How does a small helical protein grip a surface that is both oily and acidic? The target here, a DUF6154 family protein from Bacillaceae, offers leucine, isoleucine, valine and tyrosine side chains interspersed with aspartates and glutamates. A binder has to cover the nonpolar patches while leaving the nearby carboxylates either water or a polar partner.

The target sequence is: MKLVEELYDMYKDHITGDEEDAFIIIEGVLSELSDKDLKTIFNQASCKERYSILLHYLYHEFISLAAEKGLGTTNNEDDQISKNLH

The starting design, a 92-residue minibinder, is: NSLAILPIIIEAGLSAAFIIIVQLERRKLEKEQGGVSKEDIKKIVEEVTKKIREKFKELRKEIEKNYPELLDKLDKAEKRFEKVVKDYKKSL

Co-folded model of the target and the binder:
Amino acid sequence: MKLVEELYDMYKDHITGDEEDAFIIIEGVLSELSDKDLKTIFNQASCKERYSILLHYLYHEFISLAAEKGLGTTNNEDDQISKNLH
Amino acid sequence: NSLAILPIIIEAGLSAAFIIIVQLERRKLEKEQGGVSKEDIKKIVEEVTKKIREKFKELRKEIEKNYPELLDKLDKAEKRFEKVVKDYKKSL
Repeated sequence: MKLVEELYDMYKDHITGDEEDAFIIIEGVLSELSDKDLKTIFNQASCKERYSILLHYLYHEFISLAAEKGLGTTNNEDDQISKNLH
Repeated sequence: NSLAILPIIIEAGLSAAFIIIVQLERRKLEKEQGGVSKEDIKKIVEEVTKKIREKFKELRKEIEKNYPELLDKLDKAEKRFEKVVKDYKKSL
């Protein structure tokens, strides 16, 4: 995704390479965007990128709901997926 | 189209750039020396502020030439950046 490449180039000299650095960058940038800007980014994404975004989000939401209902597991995979999305 | 979106995303990134870079640099220094003093933070703030102001100057030349319709957004991002710097310095 071109956006991610541009953000990496912008901040690469300031990162240490862990996941928290990536979260700081992505969350910081997204927090400056209006809902209109977010919709525009999603509309310009490829079909493959939109599919991937929805898959990861809906998967996480399903697992979270299952855990709330007492059917799921609370393994590290769910925590990792949640951290990567937010 | 992706060319129309990219300047908006870069501009938004620059308005957040101060907080992002200061946080990243504080984390880097904490890992290197086990702590960050108030004086370390002030030095980071001064260097980061100077660097971002230079980036706004460079970006303004590009936007004036290739994306003049984005000048208003650039001006708003720069105003927001300067307010964030001012507020952050007050909190030190």

All structures and binding effects described here are computational predictions, not measurements. Each round mutates the best binder so far, called the reference. The starting design meets the target mainly through its first helix.

What happens if Ser15Asn and Ile20Val are made together? Binder Ser15 grazes target Glu32, while Ile20 rests on target Tyr11, Ile25 and Gly28. The pair scores about level with the reference and is not kept. Asn15 lies against Glu32 and Val20 adds target Ile24 to its partners, but binder Leu24 loses target Ile15, so gains and losses may cancel.

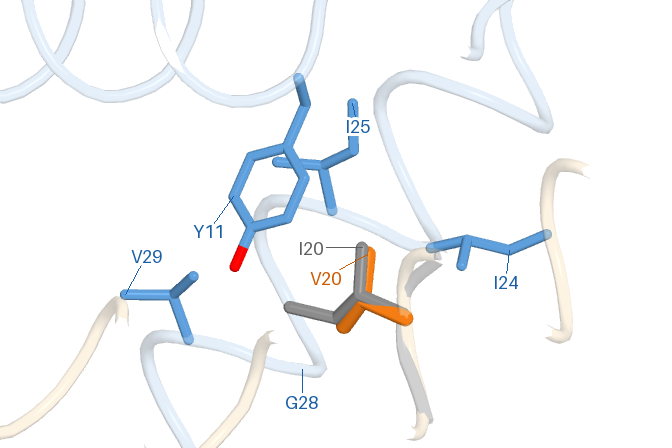
Ile20Val near target Tyr11, Ile24, Ile25, Gly28 and Val29, with the old side chain gray, the new one orange and target residues blue. In every panel, a dashed line is a polar contact in that particular model; the text goes by what most predictions agree on, which may be fewer bonds.

Does Gln23Glu matter, given that binder Gln23 leans on target Ile24? Predicted binding is essentially unchanged, and the reference stands. Glutamate makes the same contact, which probably depends on the carbon stem that both side chains share.

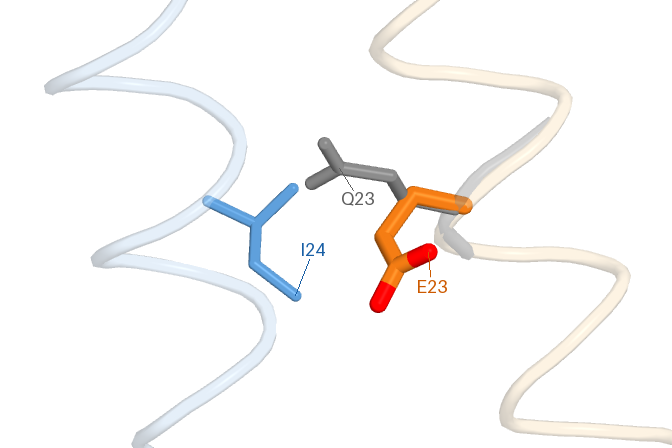
Gln23Glu beside target Ile24.

What does Pro7Asn do in the first helix, where binder Pro7 has no steady partner on the target? The calculation is indifferent, so proline stays. Asparagine finds no lasting contact either.

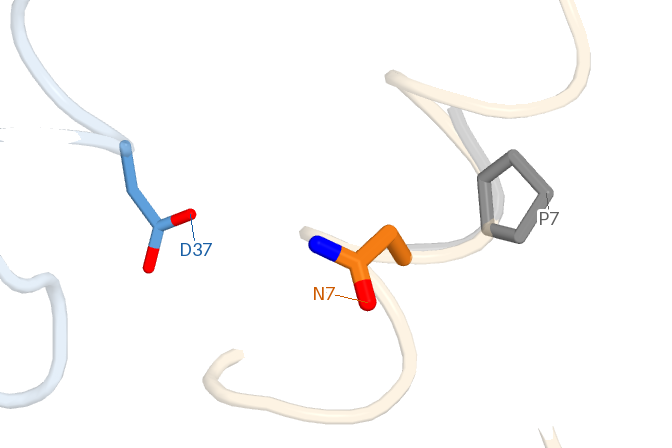
Pro7Asn with target Asp37.

How does the complex respond to Ser2Asp, at a binder serine that makes no consistent target contact? The score hardly moves, and the mutation is dropped. Asp2 touches target Lys2, but no salt bridge appears, and a contact so near both chain ends may be worth little.

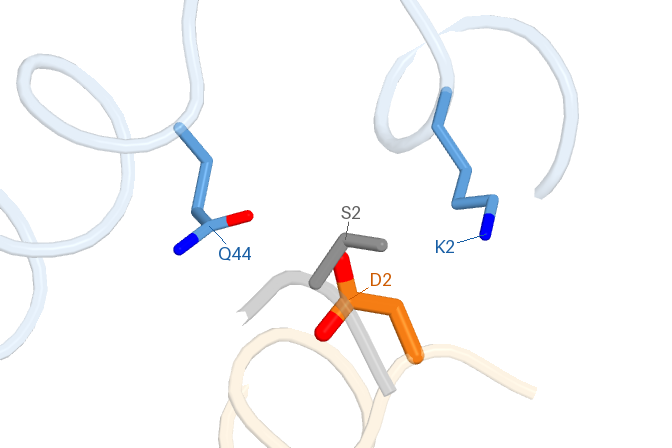
Ser2Asp with target Lys2 and Gln44, the old binder laid onto the new pose.

What follows from Asn1Ser with Ile5Thr? Binder Asn1 has a backbone hydrogen bond with target Gln44, and Ile5 has no steady partner. The model rates binding about as likely as before, and neither is kept. The bond to Gln44 disappears while Thr5 forms one with target Glu6, plausibly an even trade.

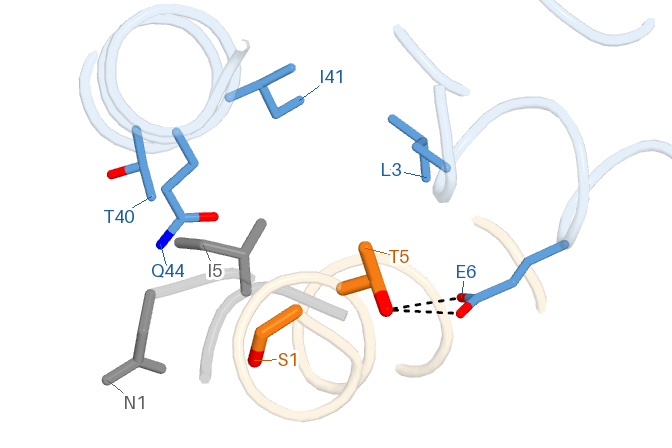
Asn1Ser and Ile5Thr with target Leu3, Glu6, Thr40, Ile41 and Gln44.

What is the effect of Ile21Phe with Arg80Pro? Binder Ile21 sits against target Tyr11 and His14, and Arg80, in the third helix, forms a salt bridge with target Glu32. The pair is predicted to destabilize the complex and is discarded. Phe21 keeps both partners, but the salt bridge goes, as does the backbone hydrogen bond from binder Gly13 to target Tyr11. Proline may also disturb its helix, so the blame cannot be assigned to either mutation.

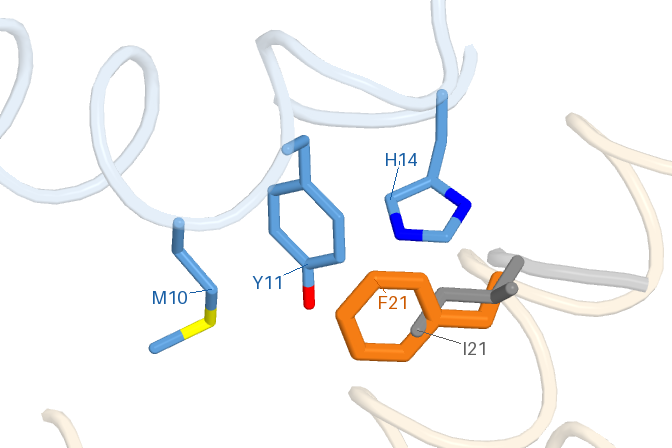
Ile21Phe with target Met10, Tyr11 and His14.

Binder Ala12 rests against target Leu33, so what should Ala12Ile do? The calculation disfavors it, and alanine remains. Isoleucine touches target Val29 as well as Leu33, yet the extra contact does not pay. A likely reason is that the helices lie too close here for a branched side chain.

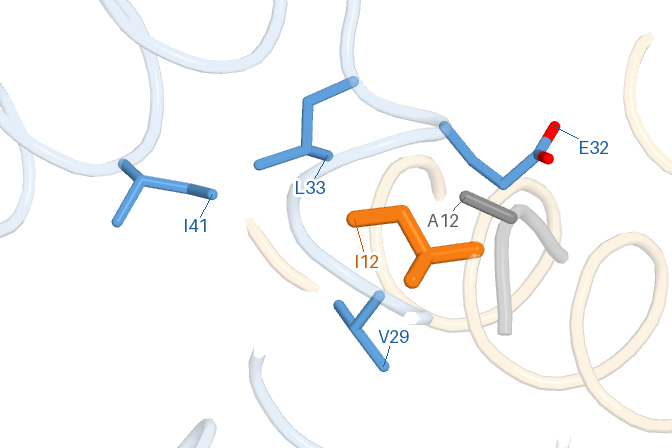
Ala12Ile with target Val29, Glu32, Leu33 and Ile41.

What about Ala12Gly with Ser15Asn, which alters the binder's contact with target Leu33 and its glancing touch on target Glu32? Predicted binding is stronger, and this design becomes the reference. Gly12 only brushes target Val29, Glu32 and Leu33, Asn15 settles against Glu32, and binder Lys51 gains a salt bridge with target Asp13. Removing the methyl group may let the helix seat better. Glycine is not tested alone, however, so the credit belongs to the pair.

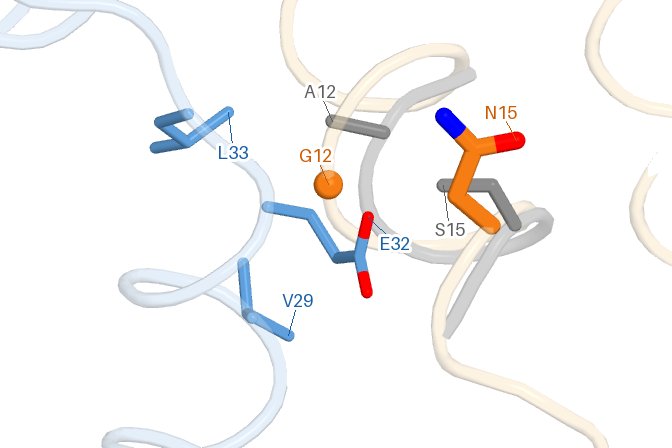
Ala12Gly and Ser15Asn with target Val29, Glu32 and Leu33.

Does the isomer swap Leu24Ile register, when binder Leu24 lies among target His14, Asp21, Ile24 and Ile25? It is inferior by the score and is set aside. The new side chain has the same neighbors, but binder Lys28 loses its hydrogen bond to the backbone of target Asp13, and Lys31 loses one to target Thr16. Branching nearer the backbone may shift this end of the helix away from the target's loop.

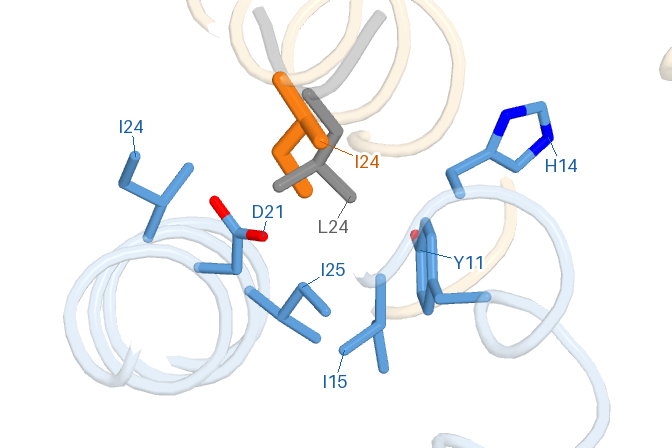
Leu24Ile with target Tyr11, His14, Ile15, Asp21, Ile24 and Ile25.

How do Leu14Val and Ile21Thr fare? Binder Leu14 lightly touches target Met10, and Ile21 covers target Tyr11 and His14. By the model, this variant is less likely to bind, so both residues stay as they were. Val14 has no steady contact, Thr21 keeps only His14, and binder Lys51 loses its links to target Asp13 and His14. Less nonpolar cover over Met10 and Tyr11 is a plausible cause, though the two effects cannot be separated.

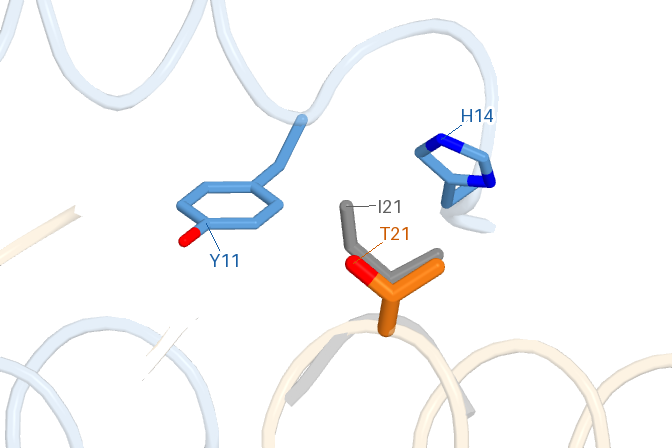
Ile21Thr with target Tyr11 and His14.

What does Ile20Val do by itself in the present reference, where binder Ile20 still contacts target Tyr11, Ile25 and Gly28? It is predicted to stabilize the complex and is carried forward. Val20 touches target Tyr11, Ile24 and Ile25, and binder Ala16 gains target Val29. The shorter side chain may permit a closer fit. Valine and Asn15 made no difference in the first round, when position 12 was alanine, which suggests that the benefit depends on context.

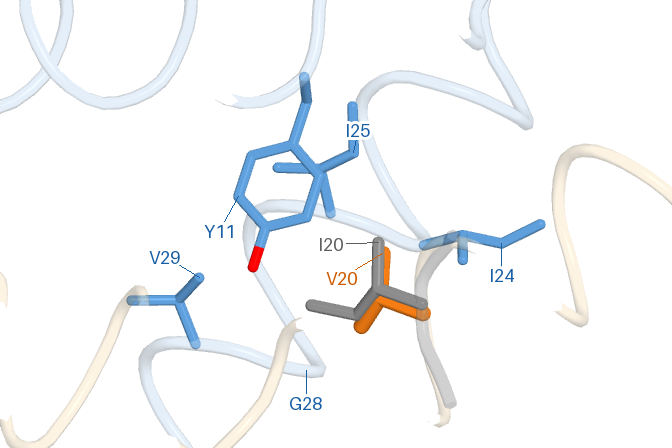
Ile20Val with target Tyr11, Ile24, Ile25, Gly28 and Val29.

What comes of Gly12Lys, where binder Gly12 skims target Val29, Glu32 and Leu33? Predicted binding is much weaker, and glycine stays. Lysine forms a salt bridge with target Asp37, hydrogen-bonds to the backbone of Glu32 and presses on Glu32 and Leu33, but binder Ile8 loses Leu33. As with isoleucine, the cost of bulk here seems to outweigh the added contacts.

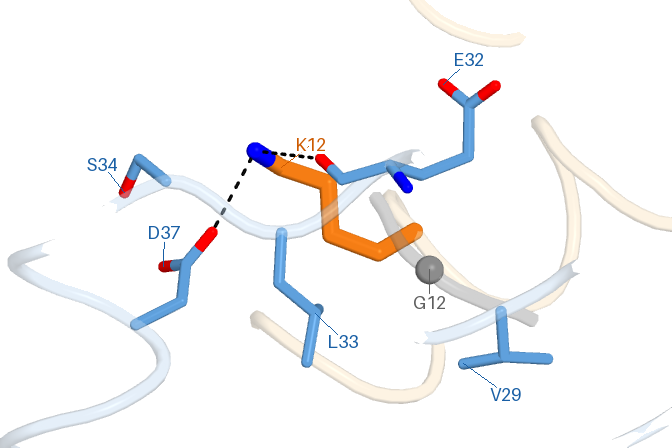
Gly12Lys with target Val29, Glu32, Leu33, Ser34 and Asp37.

What results from Pro7Asn with Glu11Asn? Binder Pro7 still lacks a steady partner, and Glu11 sits close to the like charge of target Asp37. The calculation favors the pair, which enters the reference. Asn11 lies against Asp37 and hydrogen-bonds to it, while Asn7 only grazes it. Exchanging repulsion for a hydrogen bond is the likeliest explanation, since Pro7Asn alone was neutral, although that was in an earlier background.

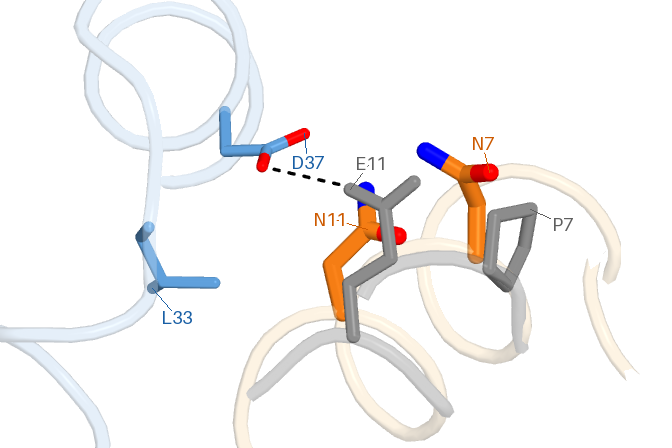
Pro7Asn and Glu11Asn with target Leu33 and Asp37.

Now that binder Ile5 contacts target Leu3, what does Ile5Thr do alone? Predicted stability is about the same, and isoleucine is retained. Thr5 hydrogen-bonds to target Gln44, while binder Ala4 loses Gln44 and Ile8 loses target Asp37. This edge of the interface appears to accept either chemistry.

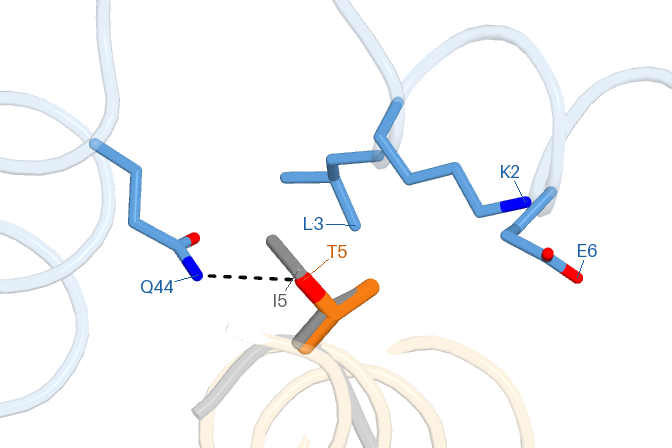
Ile5Thr with target Lys2, Leu3, Glu6 and Gln44.

How does Ile21Phe fare alongside Lys31Arg? Binder Ile21 rests on target Tyr11 and His14, and Lys31 pairs with target Asp18. The variant is inferior by the score and is not adopted. Phe21 additionally reaches target Met10, Arg31 trades the salt bridge for a hydrogen bond to target Thr16, and binder Lys28 loses its bond to the backbone of target Asp13. Both Phe21 variants do worse, but each also gives up a salt bridge, so the ring's own effect is uncertain.

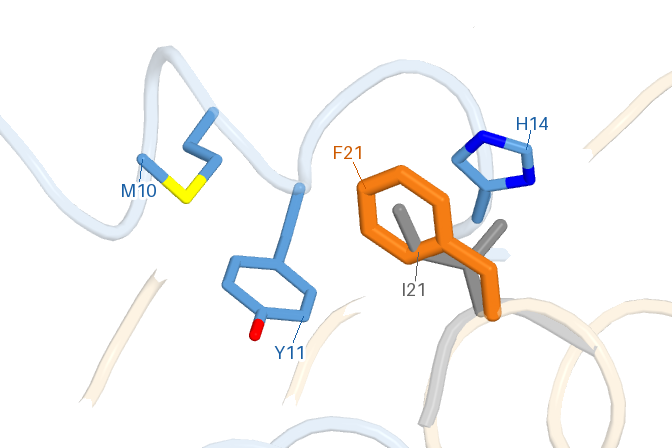
Ile21Phe with target Met10, Tyr11 and His14.

With asparagine now at binder position 11, what does Gly12Lys do to the light contact with target Val29, Glu32 and Leu33? It is predicted to destabilize the complex severely and is rejected. Lysine again bonds to target Asp37 and the Glu32 backbone, while binder Ile8 loses target Leu3 and Leu33, and Ile9 loses target Leu7. The long side chain probably pries this nonpolar cluster apart.

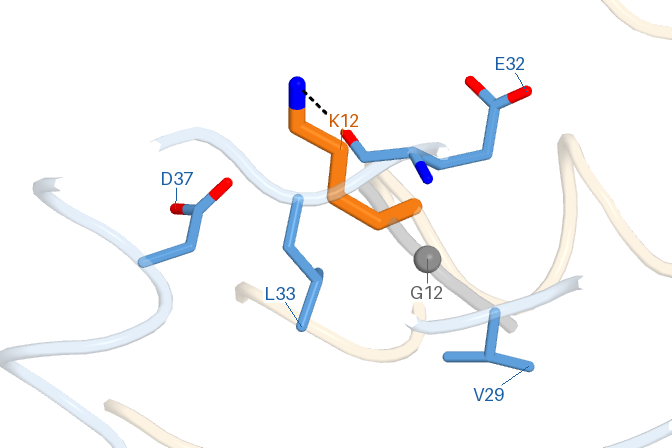
Gly12Lys with target Val29, Glu32, Leu33 and Asp37.

What does Val84Arg bring to the third helix, where binder Val84 has no regular target contact? The calculation shows no real preference, and valine stays. Arg84 forms a salt bridge with target Glu32, but binder Arg80 already serves that carboxylate, and a second partner may add little.

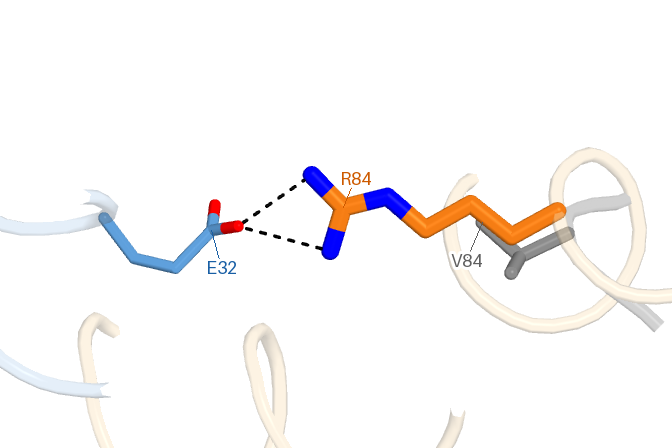
Val84Arg with target Glu32.

What happens with Ile9Ala and Leu24Tyr together? Binder Ile9 lies on target Glu6 and Leu7, and Leu24 on target His14, Asp21, Ile24 and Ile25. The model finds binding far less likely, and the reference stands. It cannot place this binder with confidence, so no new contacts can be trusted. Alanine may leave a gap and tyrosine may crowd its site, but either or both could be responsible.

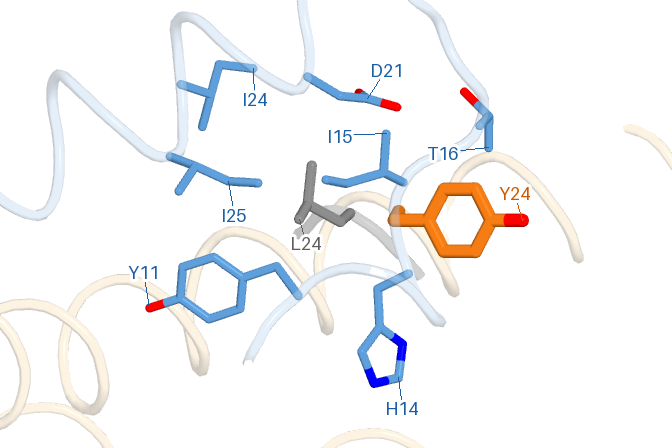
Leu24Tyr with target Tyr11, His14, Ile15, Thr16, Asp21, Ile24 and Ile25.

The best design overall carries Pro7Asn, Glu11Asn, Ala12Gly, Ser15Asn and Ile20Val. It is far superior to the start by the score, and its interface is predicted with confidence.

Its sequence is: NSLAILNIIINGGLNAAFIVIVQLERRKLEKEQGGVSKEDIKKIVEEVTKKIREKFKELRKEIEKNYPELLDKLDKAEKRFEKVVKDYKKSL

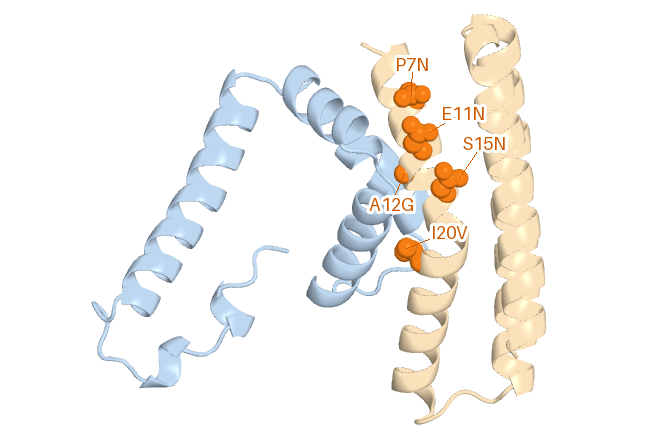
The whole final complex, with the target pale blue, the binder pale orange and side chains that differ from the start as orange spheres.

What, then, does this target want? The predictions favor one long, closely seated helix with an aliphatic face. Binder Ile8 and Ile9 cover the patch around target Leu3, Leu7, Leu33 and Ile41, while Val20, Ile21 and Leu24 cover target Tyr11, His14, Ile24 and Ile25. Between these patches they favor small residues: Gly12, Gly13 with its backbone bond to target Tyr11, and Ala16 against target Val29.

Along the acidic rim, the favored design places neutral Asn11 and Asn15 beside target Asp37 and Glu32. Binder Arg27 pairs with target Asp18, Glu20 and Asp21, Lys31 with Asp18, and Arg80 with Glu32, while Lys28 holds the backbone of target Asp13.

The predictions argue against bulk at binder position 12, even when it brings a salt bridge, and against isoleucine at 24. Less firmly, because the mutations came in pairs, they discourage replacing Ile9 or Ile21 and putting an acid at 11. Extra polar contacts at the periphery earn little in these calculations, which appear to reward a close fit along the main helix above all.